# Designing a minibinder against osmotically-inducible protein Y

The binder covers a mostly helical surface of osmotically-inducible protein Y from Planctomycetota, where aromatic side chains sit among polar and charged ones and loops border the site. It is a 79-residue minibinder that meets this surface with its first and third helices.

Target sequence, possibly a single domain of the protein: MQEMTAIASNVHQALSTSPHFPGRHVEVEDSEGRVVLKGRVGSYFHKQMAQETVRRLDGVHEVENQLEVDWR

Starting binder: SNLTPDEVYRSALMAIVDAMEDEPEKLTVKIIKRVFLEELKRLGLRFKDYEFLLENMIFNSPGVKSWVIEVVEERRAAQ

All structures and changes in binding described here are computed, and none has been confirmed by measurement. Each candidate is compared with the working design, the best one up to that point, and edits always refer to binder residues.

## Candidate 1

L13E with N56S is predicted to impair binding severely. In the starting design, L13 on helix 1 rests against target Q48, while N56 on helix 3 touches target S43, Y44 and W71 and hydrogen-bonds to the backbone of Y44 and F45. The candidate cannot be placed reliably. Burying a charge at 13 or shortening the hydrogen-bonding side chain at 56 could each be responsible.

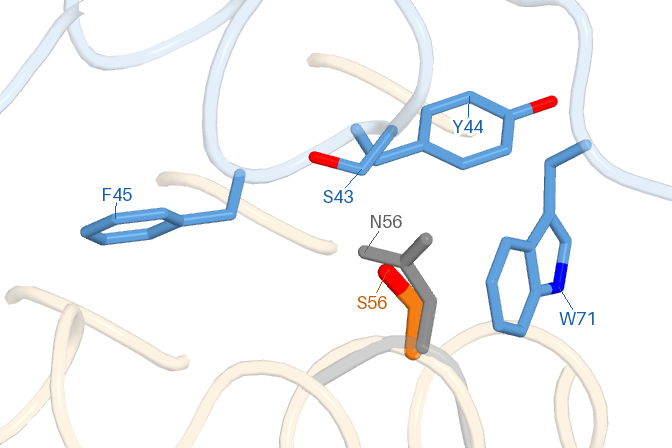
N56S near target S43, Y44, F45 and W71, overlaid on the earlier design's pose, with the old side chain gray, the new one orange and target residues blue. Each close-up shows one of several predicted models, with close polar atoms joined by dashes; the text follows the consensus of the predictions, so the two can differ.

## Candidate 2

N60S and V64I together are expected to enhance affinity. Both helix 3 positions contact target F45 before and after, and a smaller residue at 60 with a larger hydrophobic one at 64 may fit the ring better. Binder E70 also settles against target H20, although binder N56 loses its hydrogen bond to F45 and W67 its contact with target E52. Both edits enter the working design.

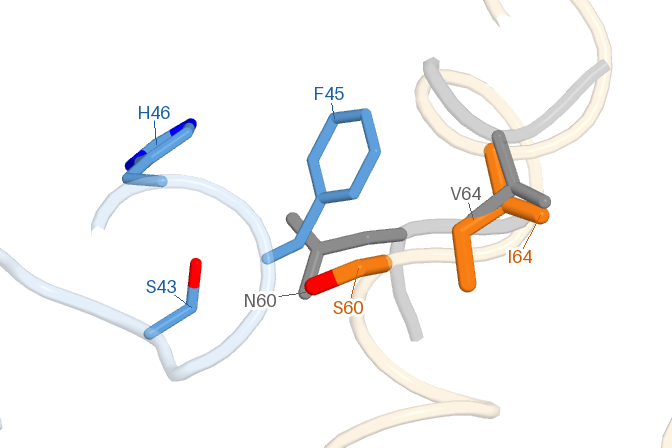
N60S and V64I with target S43, F45 and H46.

## Candidate 3

For D6E with F59I, the predicted effect is negative. On helix 1, E6 keeps the aspartate's salt bridge to target K47 and also reaches Y44. On helix 3, F59 lies against target W71, but isoleucine makes no lasting contact. Losing that aromatic pairing is the more visible cost, so it may explain the decline.

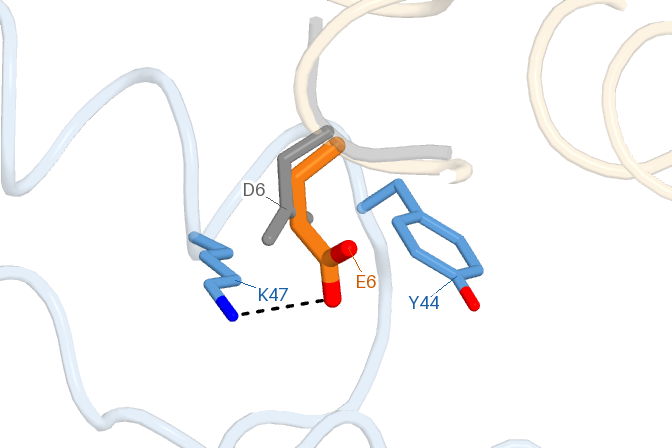
D6E beside target Y44 and K47.

## Candidate 4

With D6F and E74G, the candidate is expected to be a much weaker binder. The edits remove the salt bridges from D6 to target K47 and from E74 to target R56, and no dependable binding arrangement emerges. Glycine may also loosen the end of helix 3.

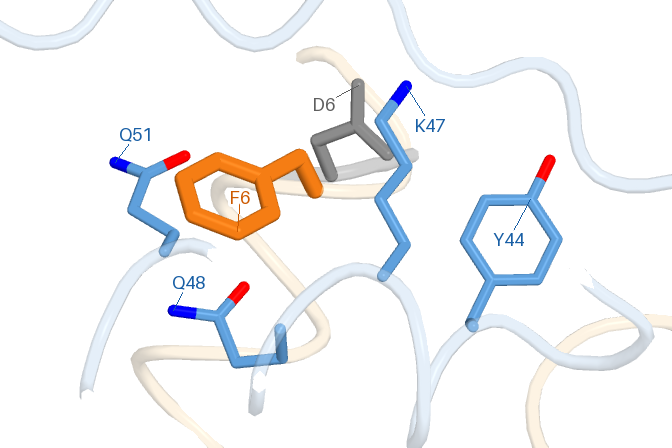
D6F near target Y44, K47, Q48 and Q51, overlaid on the earlier design's pose.

## Candidate 5

F52L plus F59Y leaves predicted affinity about the same. Binder F52, on helix 3, rests on target Y44, whereas leucine only grazes target W71. Y59 preserves the aromatic contact with W71. The ring at 52 seems dispensable, but the working design is unchanged.

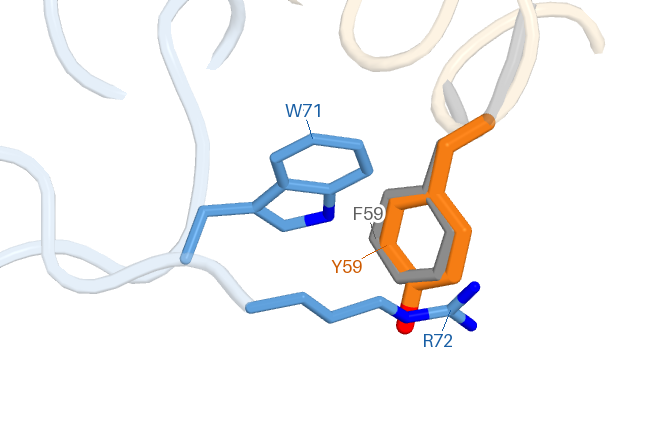
F59Y beside target W71 and R72.

## Candidate 6

Pairing F59Y with E74L has no appreciable predicted effect. This time Y59 only brushes target W71, and leucine trades the salt bridge to target R56 for a glancing contact. That bridge appears optional, which points to D6F or the glycine itself as the trouble in candidate 4.

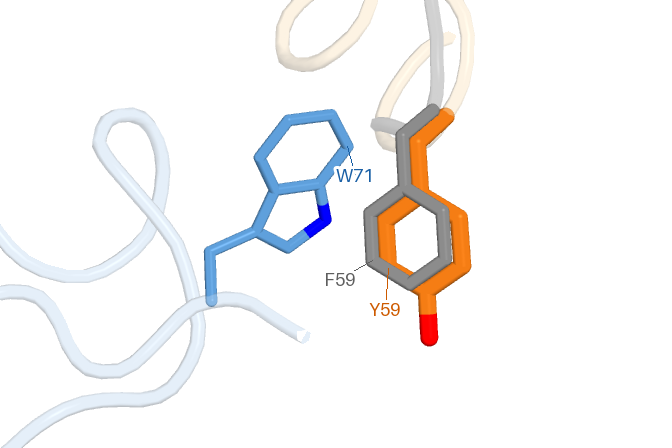
F59Y next to target W71.

## Candidate 7

E55K with I64R is expected to reduce affinity sharply. Binder E55 had been lying against target W71 and I64 against target F45, and the new complex is too uncertain to read. Arginine is a plausible misfit in the hydrophobic contact with F45, though the charge reversal at 55, near target R72, may contribute.

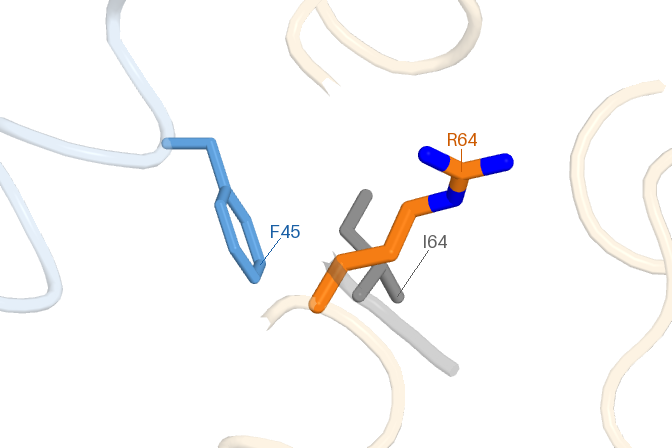
I64R next to target F45.

## Candidate 8

The predicted effect of R10M and L53S is strongly negative. Binder R10 contacts target Q48 and forms a salt bridge with E52, while sitting near the like-charged R55. Methionine touches Q48 and E52 without the ionic pairing. Serine abandons the contact L53 made with target Y44, and binder F52 now meets W71. Either the lost bridge or the lost hydrophobic cover could explain the drop.

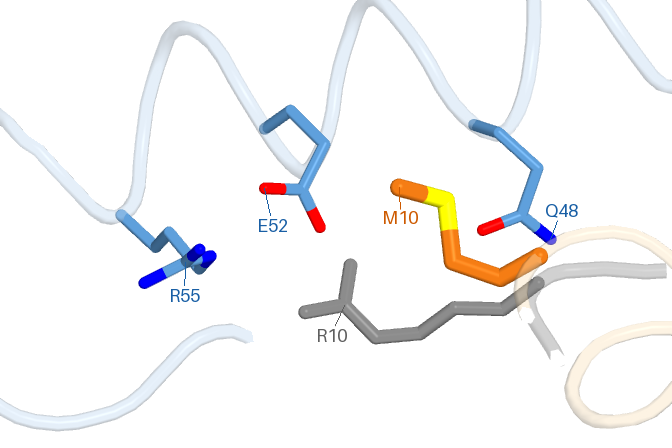
R10M among target Q48, E52 and R55.

## Candidate 9

M14W combined with N56D is predicted to improve binding. On helix 1, M14 hardly reaches target E52, while the larger tryptophan lies against it. D56 gives up the asparagine's contact with target W71 but hydrogen-bonds to the backbone of both Y44 and F45. A carboxylate suits the exposed amides at the start of a helix, so both edits may help. Binder L13 also gains contact with F45. The pair is carried forward.

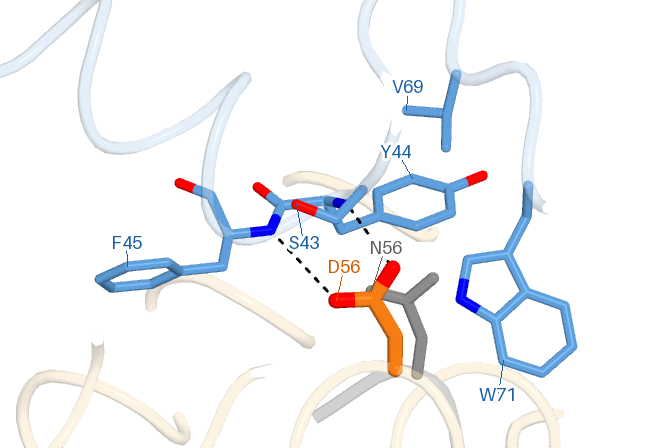
N56D with target S43, Y44, F45, V69 and W71.

## Candidate 10

F59V and W67R give what is expected to be a weaker binder. Position 59 now has no consistent target contact with either side chain. On helix 3, R67 keeps the tryptophan's contacts with target H20, F45 and M49 and adds a salt bridge to E52, but it also approaches the positive target R56. Repulsion and the loss of a broad ring may outweigh the new bridge.

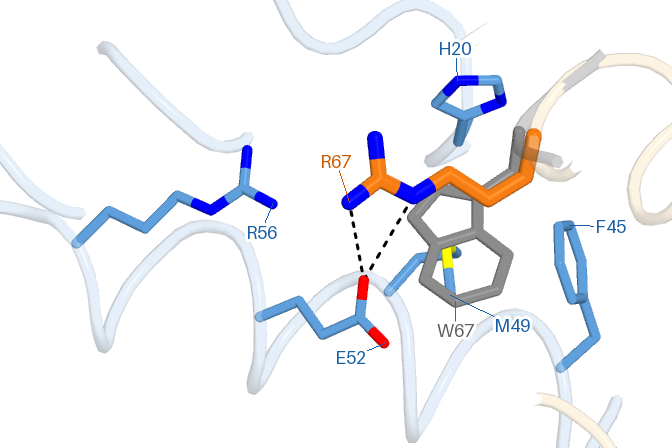
W67R among target H20, F45, M49, E52 and R56.

## Candidate 11

E55D with G63N is predicted to leave binding essentially unchanged. D55 retains the negative charge and the contact with target W71. On helix 3, asparagine rests against target F45, which glycine scarcely touched, and binder D56 gains a hydrogen bond to W71. These additions bring no evident benefit, and neither edit is kept.

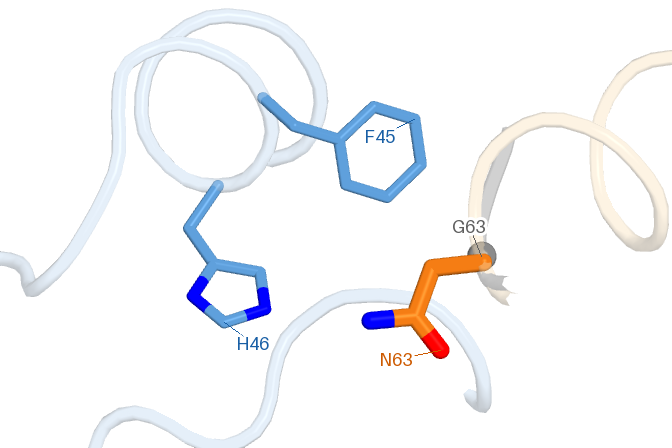
G63N beside target F45 and H46.

## Candidate 12

R10G together with F52L is expected to enhance affinity. Glycine gives up the salt bridge to target E52 and most of the contact with Q48, but also removes a positive charge near target R55. Binder W14 now hydrogen-bonds to E52. L52 contacts target W71 instead of Y44, and binder D56 hydrogen-bonds to W71.

F52L was part of a neutral pair earlier, so R10G may matter more, although the background has changed. The dispensable bridge also makes L53S the likelier cause in candidate 8. This becomes the working design.

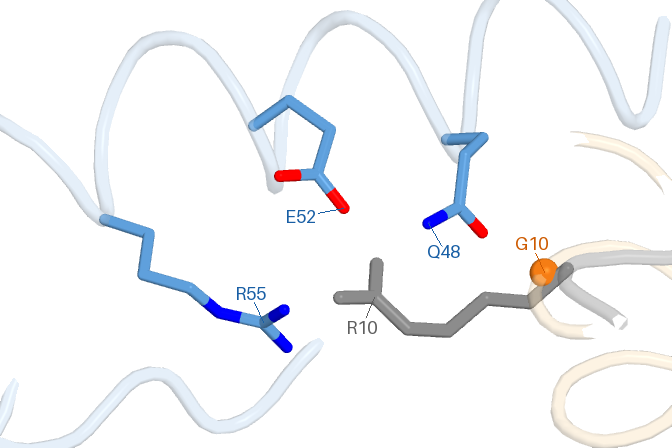
R10G near target Q48, E52 and R55.

## Candidate 13

I64E and E70D are predicted to impair binding greatly. E64 still touches target F45, but puts a carboxylate against a nonpolar ring. The shorter D70 keeps the hydrogen bond to target H20 while losing the snug contact around it. Together with candidate 7, this suggests that position 64 tolerates neither charge.

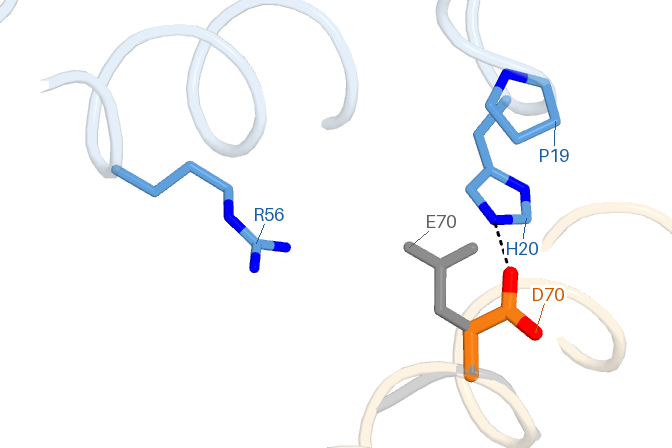
E70D with target P19, H20 and R56.

## Candidate 14

For L13N with L53V, the predicted effect is large and negative. Asparagine only skims target Q48 and M49, where leucine sat firmly against Q48, and valine falls short of target Y44. Binder Y9 loses its hydrogen bond to the F45 backbone, and L52 and D56 lose their interactions with target W71. Binder D6 gains contacts, but the two leucines seem to matter more for seating the helices.

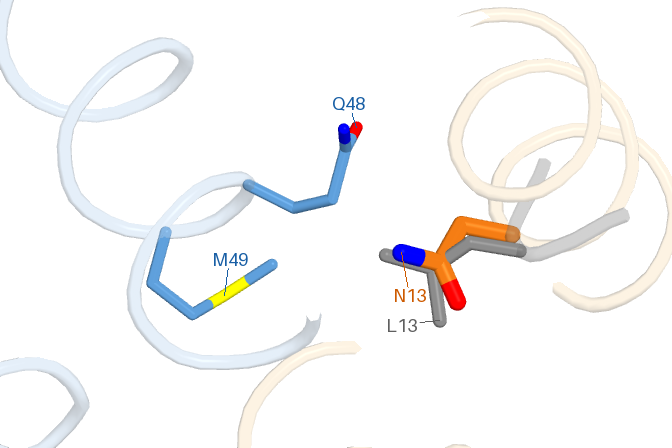
L13N beside target Q48 and M49.

## Candidate 15

W14E plus S60M is expected to reduce affinity. Glutamate loses both the hydrogen bond and the close contact that tryptophan made with target E52, which may repel it. M60 extends beyond target F45 to S43 and H46, while binder L52 leaves W71. The extra bulk either fails to compensate or adds crowding.

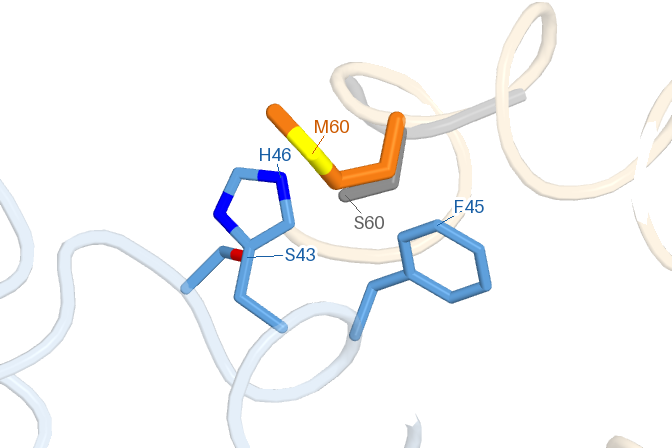
S60M with target S43, F45 and H46.

## Candidate 16

The candidate carrying D6Y and L13Q is expected to be a far weaker binder. Y6 spreads across target Y44, K47, Q48, Q51 and N65 and hydrogen-bonds to Q48 and N65, but forfeits the K47 salt bridge. Q13 contacts target F45 instead of Q48, and binder W67 loses F45. The wider footprint apparently cannot offset the lost bridge, the polar residue at 13, or both.

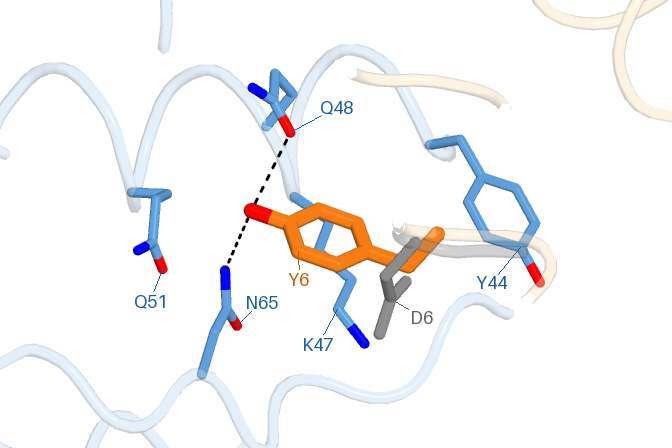
D6Y among target Y44, K47, Q48, Q51 and N65.

## Candidate 17

W14K with G63R is predicted to impair binding. Although its charge complements target E52, lysine forms no lasting interaction in place of the tryptophan's. R63 lies against target F45, where glycine made little contact. With both charges at 14 appearing in poorer candidates, the indole's shape and hydrogen bond probably count for more than charge.

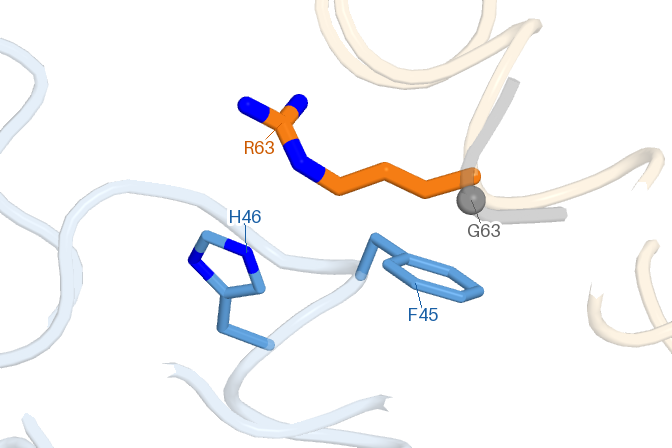
G63R beside target F45 and H46.

## Candidate 18

P5K and L13V are expected to make little difference to affinity. On helix 1, lysine contacts target Y44 as proline did, and valine keeps the leucine's contact with Q48. Unlike the polar replacements at 13, valine preserves hydrophobic character, which may be why it is tolerated. The working design stands.

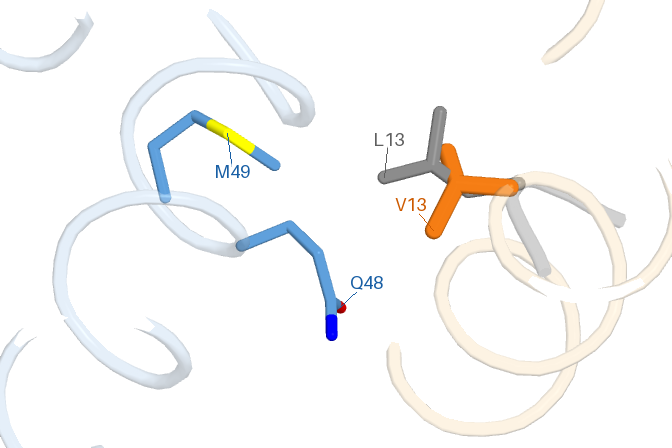
L13V beside target Q48 and M49.

## Candidate 19

Y9I with S60Y is expected to reduce affinity substantially. On helix 1, isoleucine still touches target Y44 and F45 but loses the tyrosine's Q48 contact and its hydrogen bond to the F45 backbone. Y60 reaches target S43, F45 and H46, while binder D56 loses its close contact with S43 and Y44 and its hydrogen bond to W71. The missing hydroxyl at 9 and crowding at 60 are both plausible causes.

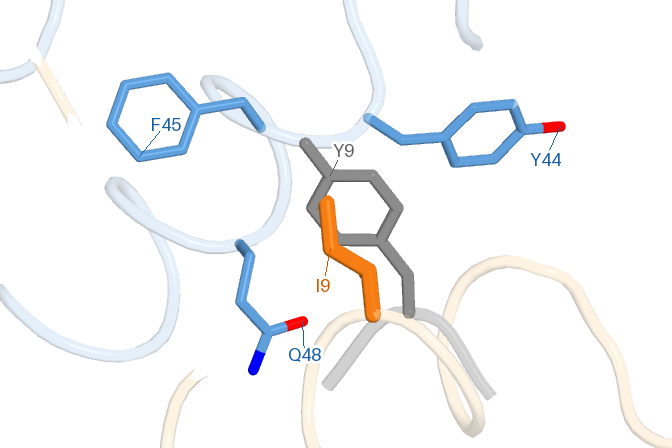
Y9I with target Y44, F45 and Q48.

## What the target asks of a binder

The best design is candidate 12, which carries R10G, M14W, F52L, N56D, S60M's alternative N60S, and V64I. It is predicted to bind far better than the starting design, with a confidently modelled interface.

Final binder: SNLTPDEVYGSALWAIVDAMEDEPEKLTVKIIKRVFLEELKRLGLRFKDYELLLEDMIFSSPGIKSWVIEVVEERRAAQ

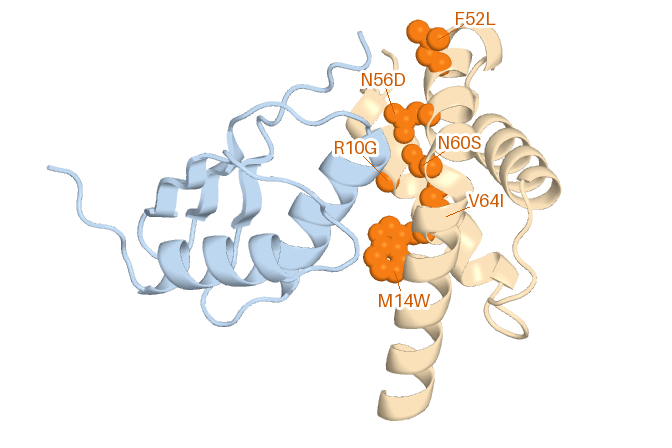
The whole final complex, with the target pale blue, the binder pale orange and side chains that differ from the start as orange spheres.

Because the edits come in pairs, preferences at single positions remain inferences. The predictions favor a close fit around target Y44 and F45. On the binder, that means leucine at 53, a hydrophobic residue such as isoleucine at 64, and a small side chain at 60. Y9 and D56 supply hydrogen bonds to the target backbone there, and W67 spans target H20, F45 and M49.

Along helix 1, the predictions favor an acidic residue at 6 for target K47, leucine or valine at 13 against Q48, and tryptophan at 14 against E52, with room for glycine at 10. Binder E70 pairs with target H20, while the bridge from E74 to target R56 appears optional.

They argue against polar residues at 13, charges at 14 or 64, arginine at 67, a shorter side chain at 53, and bulky groups at 6 or 60. Added contacts are not enough if they come at the expense of the fit around the target's Y44 and F45.